The target is a protein from Clostridium butyricum, annotated as containing the putative catalytic core domain of a MazG NTP pyrophosphohydrolase. The site is a largely helical surface, and the binder is a 115-residue nanobody.

Target sequence: MGFEFKKNDLEIKIAGNVFPIDYNEDFQNRCLEFSKKTMAMAEEIGNSSNDAEAVSKTCKYCKEATNTLLGDEKASEKIFANRQEKLTDCIDVISYIFEEVERYKNTEVNKIKNFAKKHTNSNNPQNRQQKRYGKKNR

Starting nanobody: QVQLQESGGGLVQPGGSLRLSCAASGSISGYFAMGWYRQPPGKQREWVATILYFGLDFYADSVKGRFAISRDNAKNTVYLQMNDLKPEDTAVYYCNAGSLFSPSWGQGTQVTVSS

Here is the predicted structure of the unmutated complex.
Amino acid sequence: MGFEFKKNDLEIKIAGNVFPIDYNEDFQNRCLEFSKKTMAMAEEIGNSSNDAEAVSKTCKYCKEATNTLLGDEKASEKIFANRQEKLTDCIDVISYIFEEVERYKNTEVNKIKNFAKKHTNSNNPQNRQQKRYGKKNR
Amino acid sequence: QVQLQESGGGLVQPGGSLRLSCAASGSISGYFAMGWYRQPPGKQREWVATILYFGLDFYADSVKGRFAISRDNAKNTVYLQMNDLKPEDTAVYYCNAGSLFSPSWGQGTQVTVSS
């Protein structure tokens, strides 16, 4: 058992599928496009003639958003294979993706903070205690 | 659905600065995206900046390097710091909060950049 290089920054696991994600400019741009599309689609869904049409449009957009975020045009097919899609399931998948990315980002920020502490105030007990508390940083 | 109220607009000379605030009636920590849009006189509303709930921010090319978006979840407020303002930045600025079902828009705050 030695040191192993990661193939990807993170792996998002959904319904028995693994989606590798690299936290790079391409992924960040996909997140931006998701945000813009979601805001634009709310008006289109609100113009639906009935509730069934609104649900159908929303499910379609959630599946497209899932594919975009995961960088895999077949991601929603894989995730919902042999499953009747519920709108809440589609939303839960997107929420889970964002939570996993947030967890990754917080972990990487903490690694940077721990490295800086090691090289500026090594062996300071107060700095070691600070490592126990995660922070949301940008 | 959260209610949004913008403030901080006004008249400023070219090269000046303003800080817009968007106060939310409730917690913003659960929203996927918070953003700023603007509507210049006689034009369509255009995107300005977005901040995702995990802290990643994005800017339209026309404002990169001059504008900075931030969020303060404790105060349920999103900010737009606008520096080096130009006459082209004259617009009504709208804050919005994105969810998959129910984006919220504020009423807007006027920013005028004029000599």

Residues are numbered sequentially along each chain, not by an antibody scheme. Every structure and outcome here is computed, with nothing measured in the lab. Each round makes one or more swaps in the template, the best design so far, and is compared with it.

## Round 1: L56F

Status of L56F: predicted affinity falls below the template's. In CDR2, Leu56 rests against the target's Gln28. With phenylalanine there is no reliable pose, so poor room for the ring is only a guess. Leucine stays.

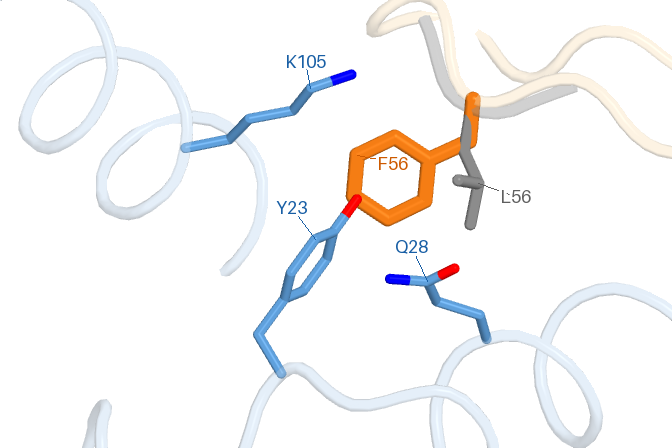
L56F overlaid on the earlier pose near target Tyr23, Gln28 and Lys105, with the old side chain gray, the new one orange and target residues blue. Here and below, any dashes link polar atoms that lie close in one sampled model; the text counts only contacts that most of the models share.

## Round 2: P103A

Under P103A, predicted binding is better. This CDR3 position trades the target's Ala42 for Met39, while the binder's Phe32 gains target Ser35 and its Leu100 gains target Ile94. Removing proline's backbone constraint may let the loop settle differently. Ala103 joins the template.

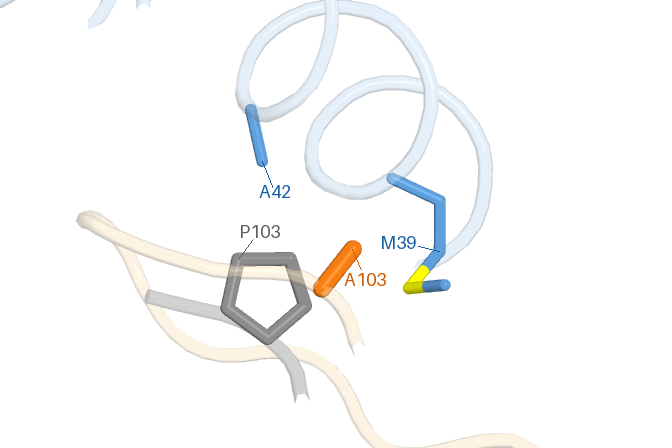
P103A beside target Met39 and Ala42.

## Round 3: F58H + G98V + L100M

Once F58H + G98V + L100M is introduced, the nanobody is expected to bind more weakly. The pose shifts, and CDR2's His58 keeps target Leu32 but loses Gln28. In CDR3, Val98 packs against target Thr38 and Met39, where glycine only grazed the latter. Met100 gives up target Phe34 and Ile91, touching Ile94, Ser95 and Phe98 and making a backbone hydrogen bond to Tyr61. No single swap can be blamed, and none is kept.

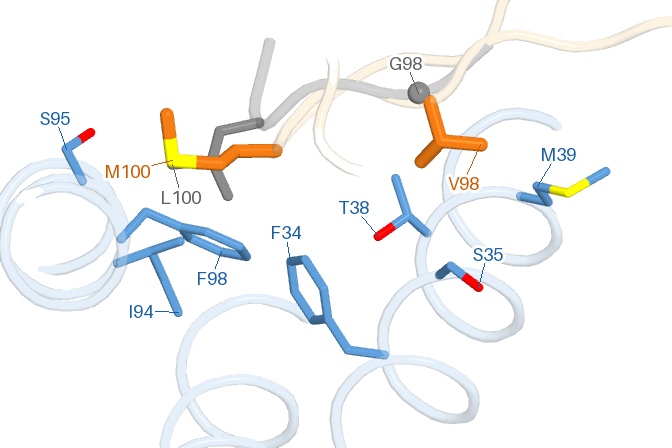
L100M and G98V, with the old binder overlaid on the new pose, near target Phe34, Thr38, Met39 and Ile94.

## Round 4: F32I + G98L + F101L

Status of F32I + G98L + F101L: predicted affinity improves greatly. In CDR1, Ile32 keeps target Phe34 and Thr38 and trades Ser35 for Phe98. In CDR3, Leu98 supplies a greasy side chain against target Thr38 and Met39, while Leu101 keeps target Ile91 but releases Thr58 and Leu87. These aliphatic groups may fit the helices better, though the credit belongs to the set. All three enter the template.

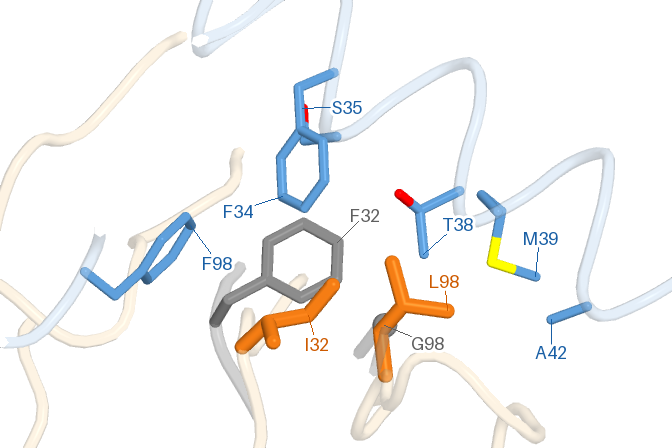
F32I and G98L near target Phe34, Thr38, Met39 and Phe98.

## Round 5: L52M

Under L52M, predicted binding is essentially unaffected. CDR2's Leu52 touches target Cys31, whereas methionine reaches target Phe34 and Phe98, and the binder's Phe54 picks up Cys31. One nonpolar arrangement seems as good as the other. The template keeps leucine.

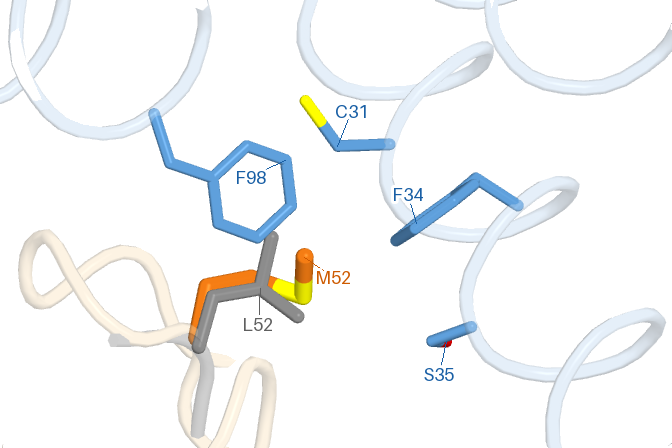
L52M near target Cys31, Phe34 and Phe98.

## Round 6: S99Y

Once S99Y is introduced, the model predicts a weaker binder. CDR3's Ser99 only brushes target Thr38, and tyrosine finds no lasting partner. The pose shifts, and despite new contacts elsewhere, the binder's Ile32, Phe54 and Leu56 lose target Thr38, Glu102 and Cys31, respectively. The ring may disturb the fit indirectly. Serine stays.

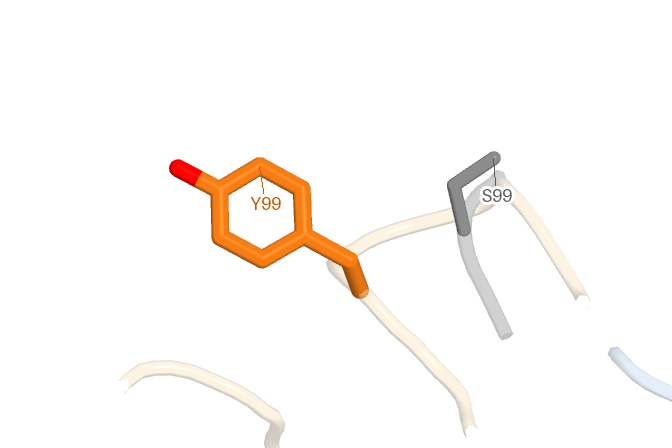
S99Y, with no target residue close enough to be drawn.

## Round 7: Y53V

Status of Y53V: predicted affinity is about level with the template's. CDR2's Tyr53 lies against target Phe98 and Glu102 and hydrogen-bonds to the glutamate. Valine retains only Phe98, suggesting that this hydrogen bond adds little overall. Tyrosine remains.

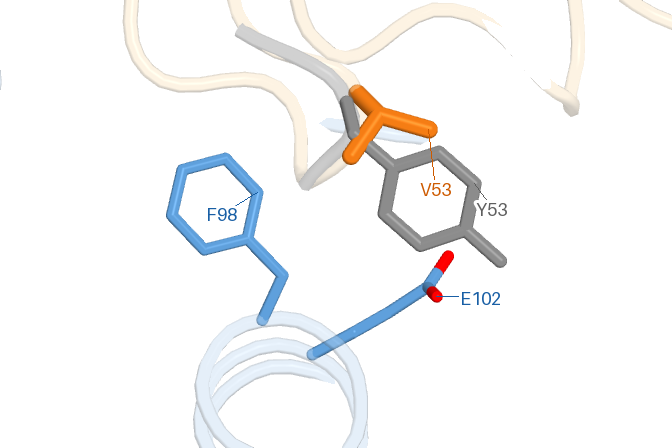
Y53V beside target Phe98 and Glu102.

## Round 8: F54Y

Under F54Y, predicted binding is far worse. CDR2's Phe54 nestles against target Phe98, Val101 and Glu102, with a backbone hydrogen bond to Lys105. Adding just a hydroxyl leaves no trustworthy pose. The spot may be too snug or too nonpolar for it, and the swap is dropped.

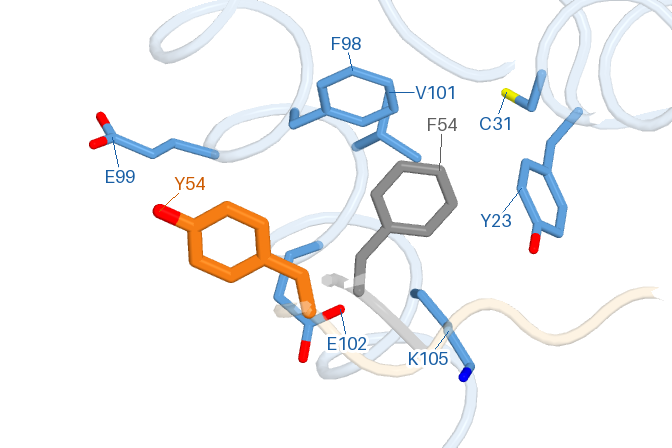
F54Y among target Phe98, Val101, Glu102 and Lys105.

## Round 9: F54I + L100Y + L101E

Once F54I + L100Y + L101E is introduced, the nanobody is predicted to bind much more weakly. No dependable pose emerges. The swaps remove the binder's Phe54 ring, enlarge Leu100 where it meets target Phe34, Cys62, Ile91 and Ile94, and put a charge at position 101, which faced target Ile91. Any of these could disrupt nonpolar packing, and all are discarded.

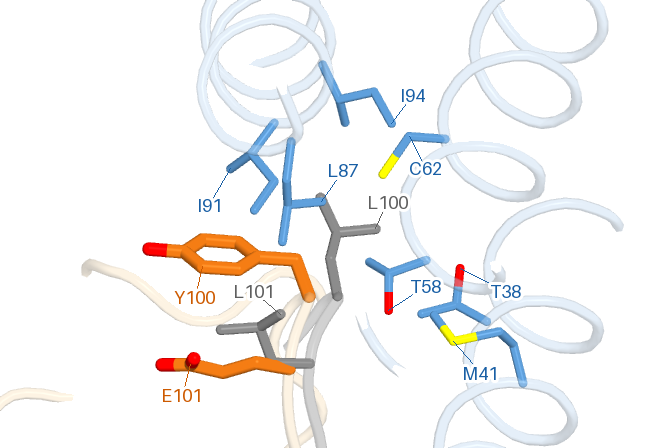
L100Y and L101E overlaid on the earlier pose near target Cys62, Ile91 and Ile94.

## Round 10: Y53W

Status of Y53W: predicted affinity declines. Tryptophan leaves target Glu102, lies against Phe34, Phe98 and Val101, and hydrogen-bonds to the Phe98 backbone. Meanwhile the binder's Phe54 loses that same phenylalanine, and framework Trp47 loses target Leu32 and Lys36. The larger ring seems to gain its contacts at the expense of others, and it is not kept.

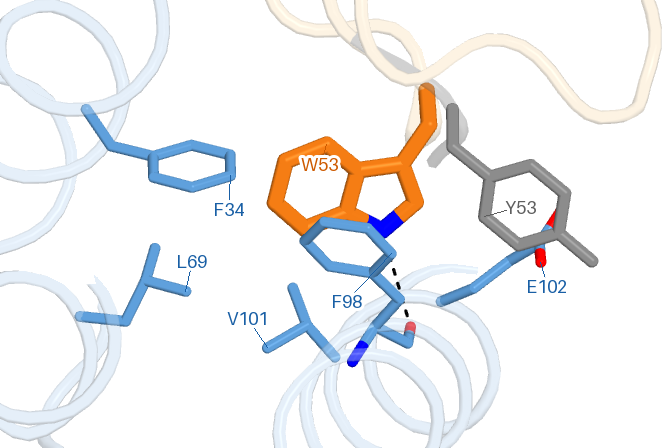
Y53W near target Phe34, Phe98, Val101 and Glu102.

## Round 11: Y53R

Under Y53R, predicted binding is better. Arginine still packs against target Phe98 and replaces tyrosine's hydrogen bond to target Glu102 with a salt bridge. Its long stem and positive tip plausibly suit an aromatic ring next to an acid. Arg53 joins the template.

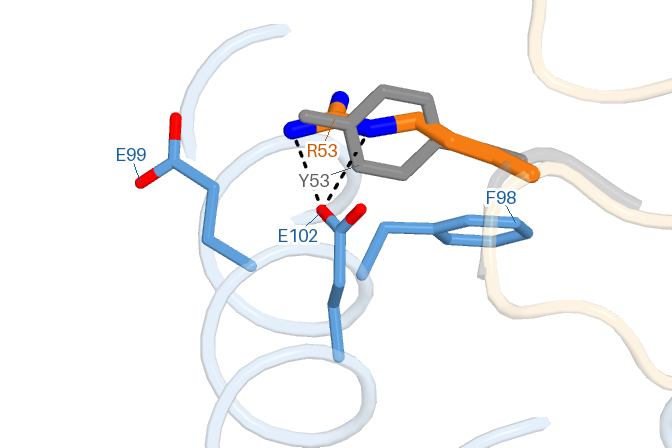
Y53R near target Phe98, Glu99 and Glu102.

## Round 12: A103P

Once A103P is introduced, the nanobody is expected to be a far weaker binder. The restored proline touches target Ala42 as well as Met39, but the binder's Ile32 loses target Thr38 and its Leu56 loses target Cys31. As in round 2, proline's effect seems to spread well beyond its own contacts. Alanine stays.

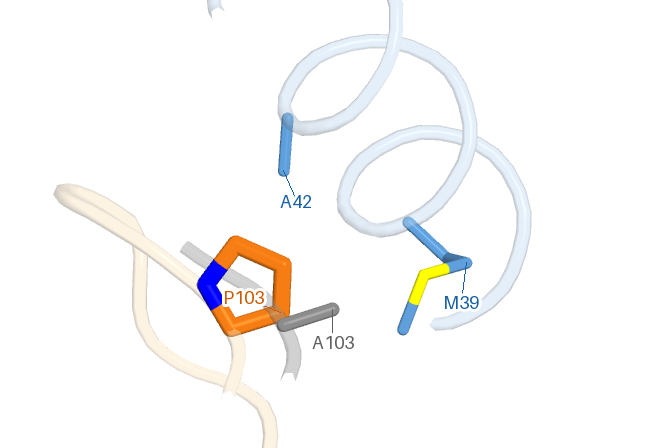
A103P beside target Met39 and Ala42.

## Round 13: F54N

Status of F54N: predicted affinity drops sharply, with no convincing pose. Small, polar asparagine probably cannot replace the ring against target Phe98, Val101 and Glu102. Together with the tyrosine result, this suggests a need for a wholly nonpolar side chain. Phe54 stays.

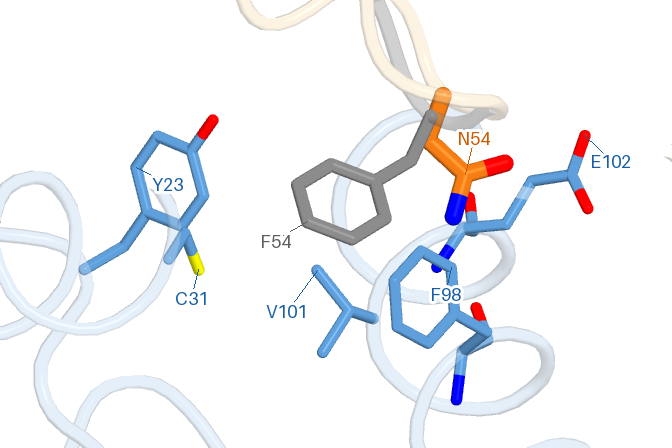
F54N overlaid on the earlier pose near target Phe98, Val101 and Glu102.

## Round 14: I32M

Under I32M, predicted binding is about the same. Methionine keeps target Phe34 and Phe98 and trades Thr38 for Ile94. This CDR1 position apparently accepts more than one hydrophobic shape. The template retains isoleucine.

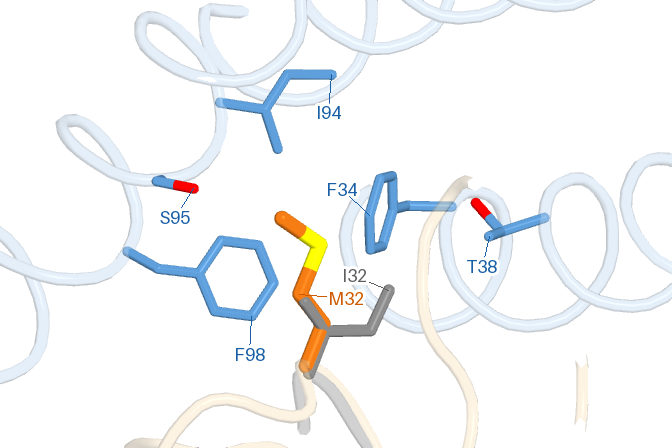
I32M near target Phe34, Thr38, Ile94 and Phe98.

## Round 15: L52Y

Once L52Y is introduced, the model predicts a much weaker binder. Tyrosine packs against target Cys31, Phe34 and Phe98 and hydrogen-bonds to Ser35 and the Cys31 backbone. However, the binder's Ile32 loses target Thr38, its Arg53 loses target Phe98, and framework Arg45 loses a salt bridge to target Glu43. The rigid ring may crowd a space that flexible methionine could fit. The swap is dropped.

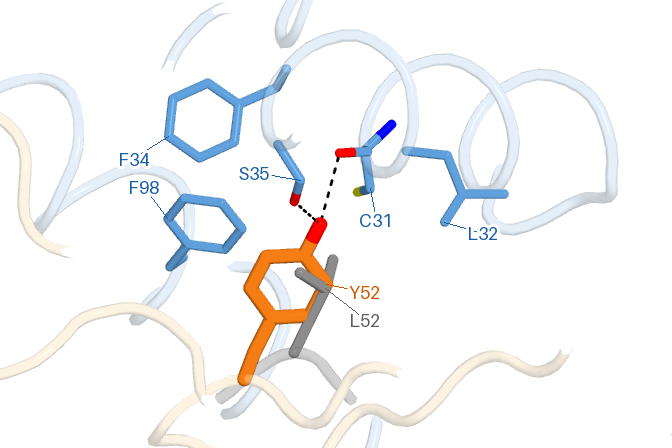
L52Y among target Cys31, Phe34, Ser35 and Phe98.

## Round 16: L52G

Status of L52G: predicted affinity falls steeply, and no reliable pose is found. Glycine removes the side chain that met target Cys31, perhaps leaving a gap or loosening CDR2. With both glycine and tyrosine faring poorly, a medium-sized hydrophobe looks the best fit. Leucine stays.

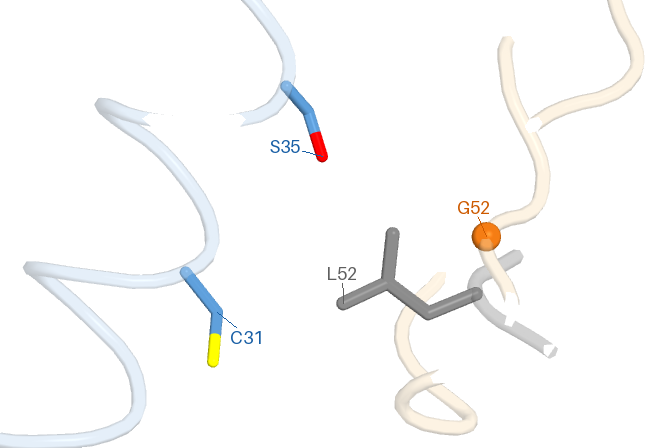
L52G near target Cys31 and Ser35.

## The resulting design

The best design carries F32I + Y53R + G98L + F101L + P103A. It is predicted to bind far better than the starting nanobody, and its interface is modelled with confidence.

Final sequence: QVQLQESGGGLVQPGGSLRLSCAASGSISGYIAMGWYRQPPGKQREWVATILRFGLDFYADSVKGRFAISRDNAKNTVYLQMNDLKPEDTAVYYCNALSLLSASWGQGTQVTVSS

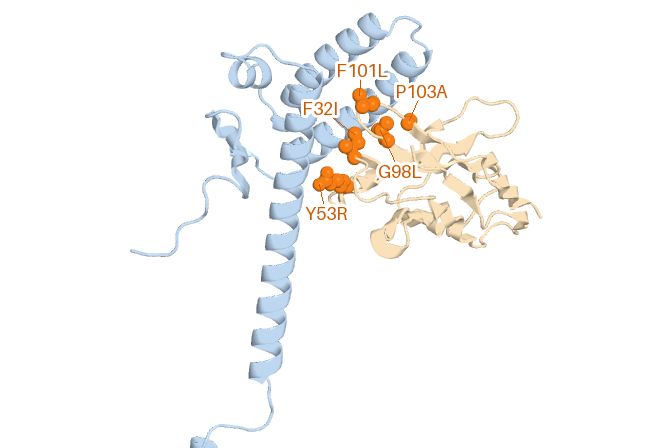
The whole final complex, with the target pale blue, the binder pale orange and side chains that differ from the start as orange spheres.

## What this target wants

The predictions favor a hydrophobic interface with well-placed charges. In CDR2, they favor phenylalanine at 54 against target Phe98, Val101 and Glu102, arginine at 53 to pair with target Glu102, and leucine or methionine at 52. The binder's Leu56 and Phe58 cover target Gln28 and Cys31. In CDR1, isoleucine or methionine at 32 suits target Phe34 and Phe98.

In CDR3, the favored design has leucines at 98, 100 and 101, spanning target Phe34, Thr38, Met39, Ile91 and Ile94, although none of these positions was varied alone. Alanine at 103 meets target Met39. The framework contributes too: Trp47 lies on target Leu32 and Lys36, Trp105 on target Met39, and Arg45 pairs with target Glu43.

On the binder, the predictions argue against polar groups at 54, proline at 103, glycine at 52, and added bulk in the form of Tyr52, Trp53, Phe56 or Tyr99. Extra contacts at one position are a poor guide when they cost packing elsewhere.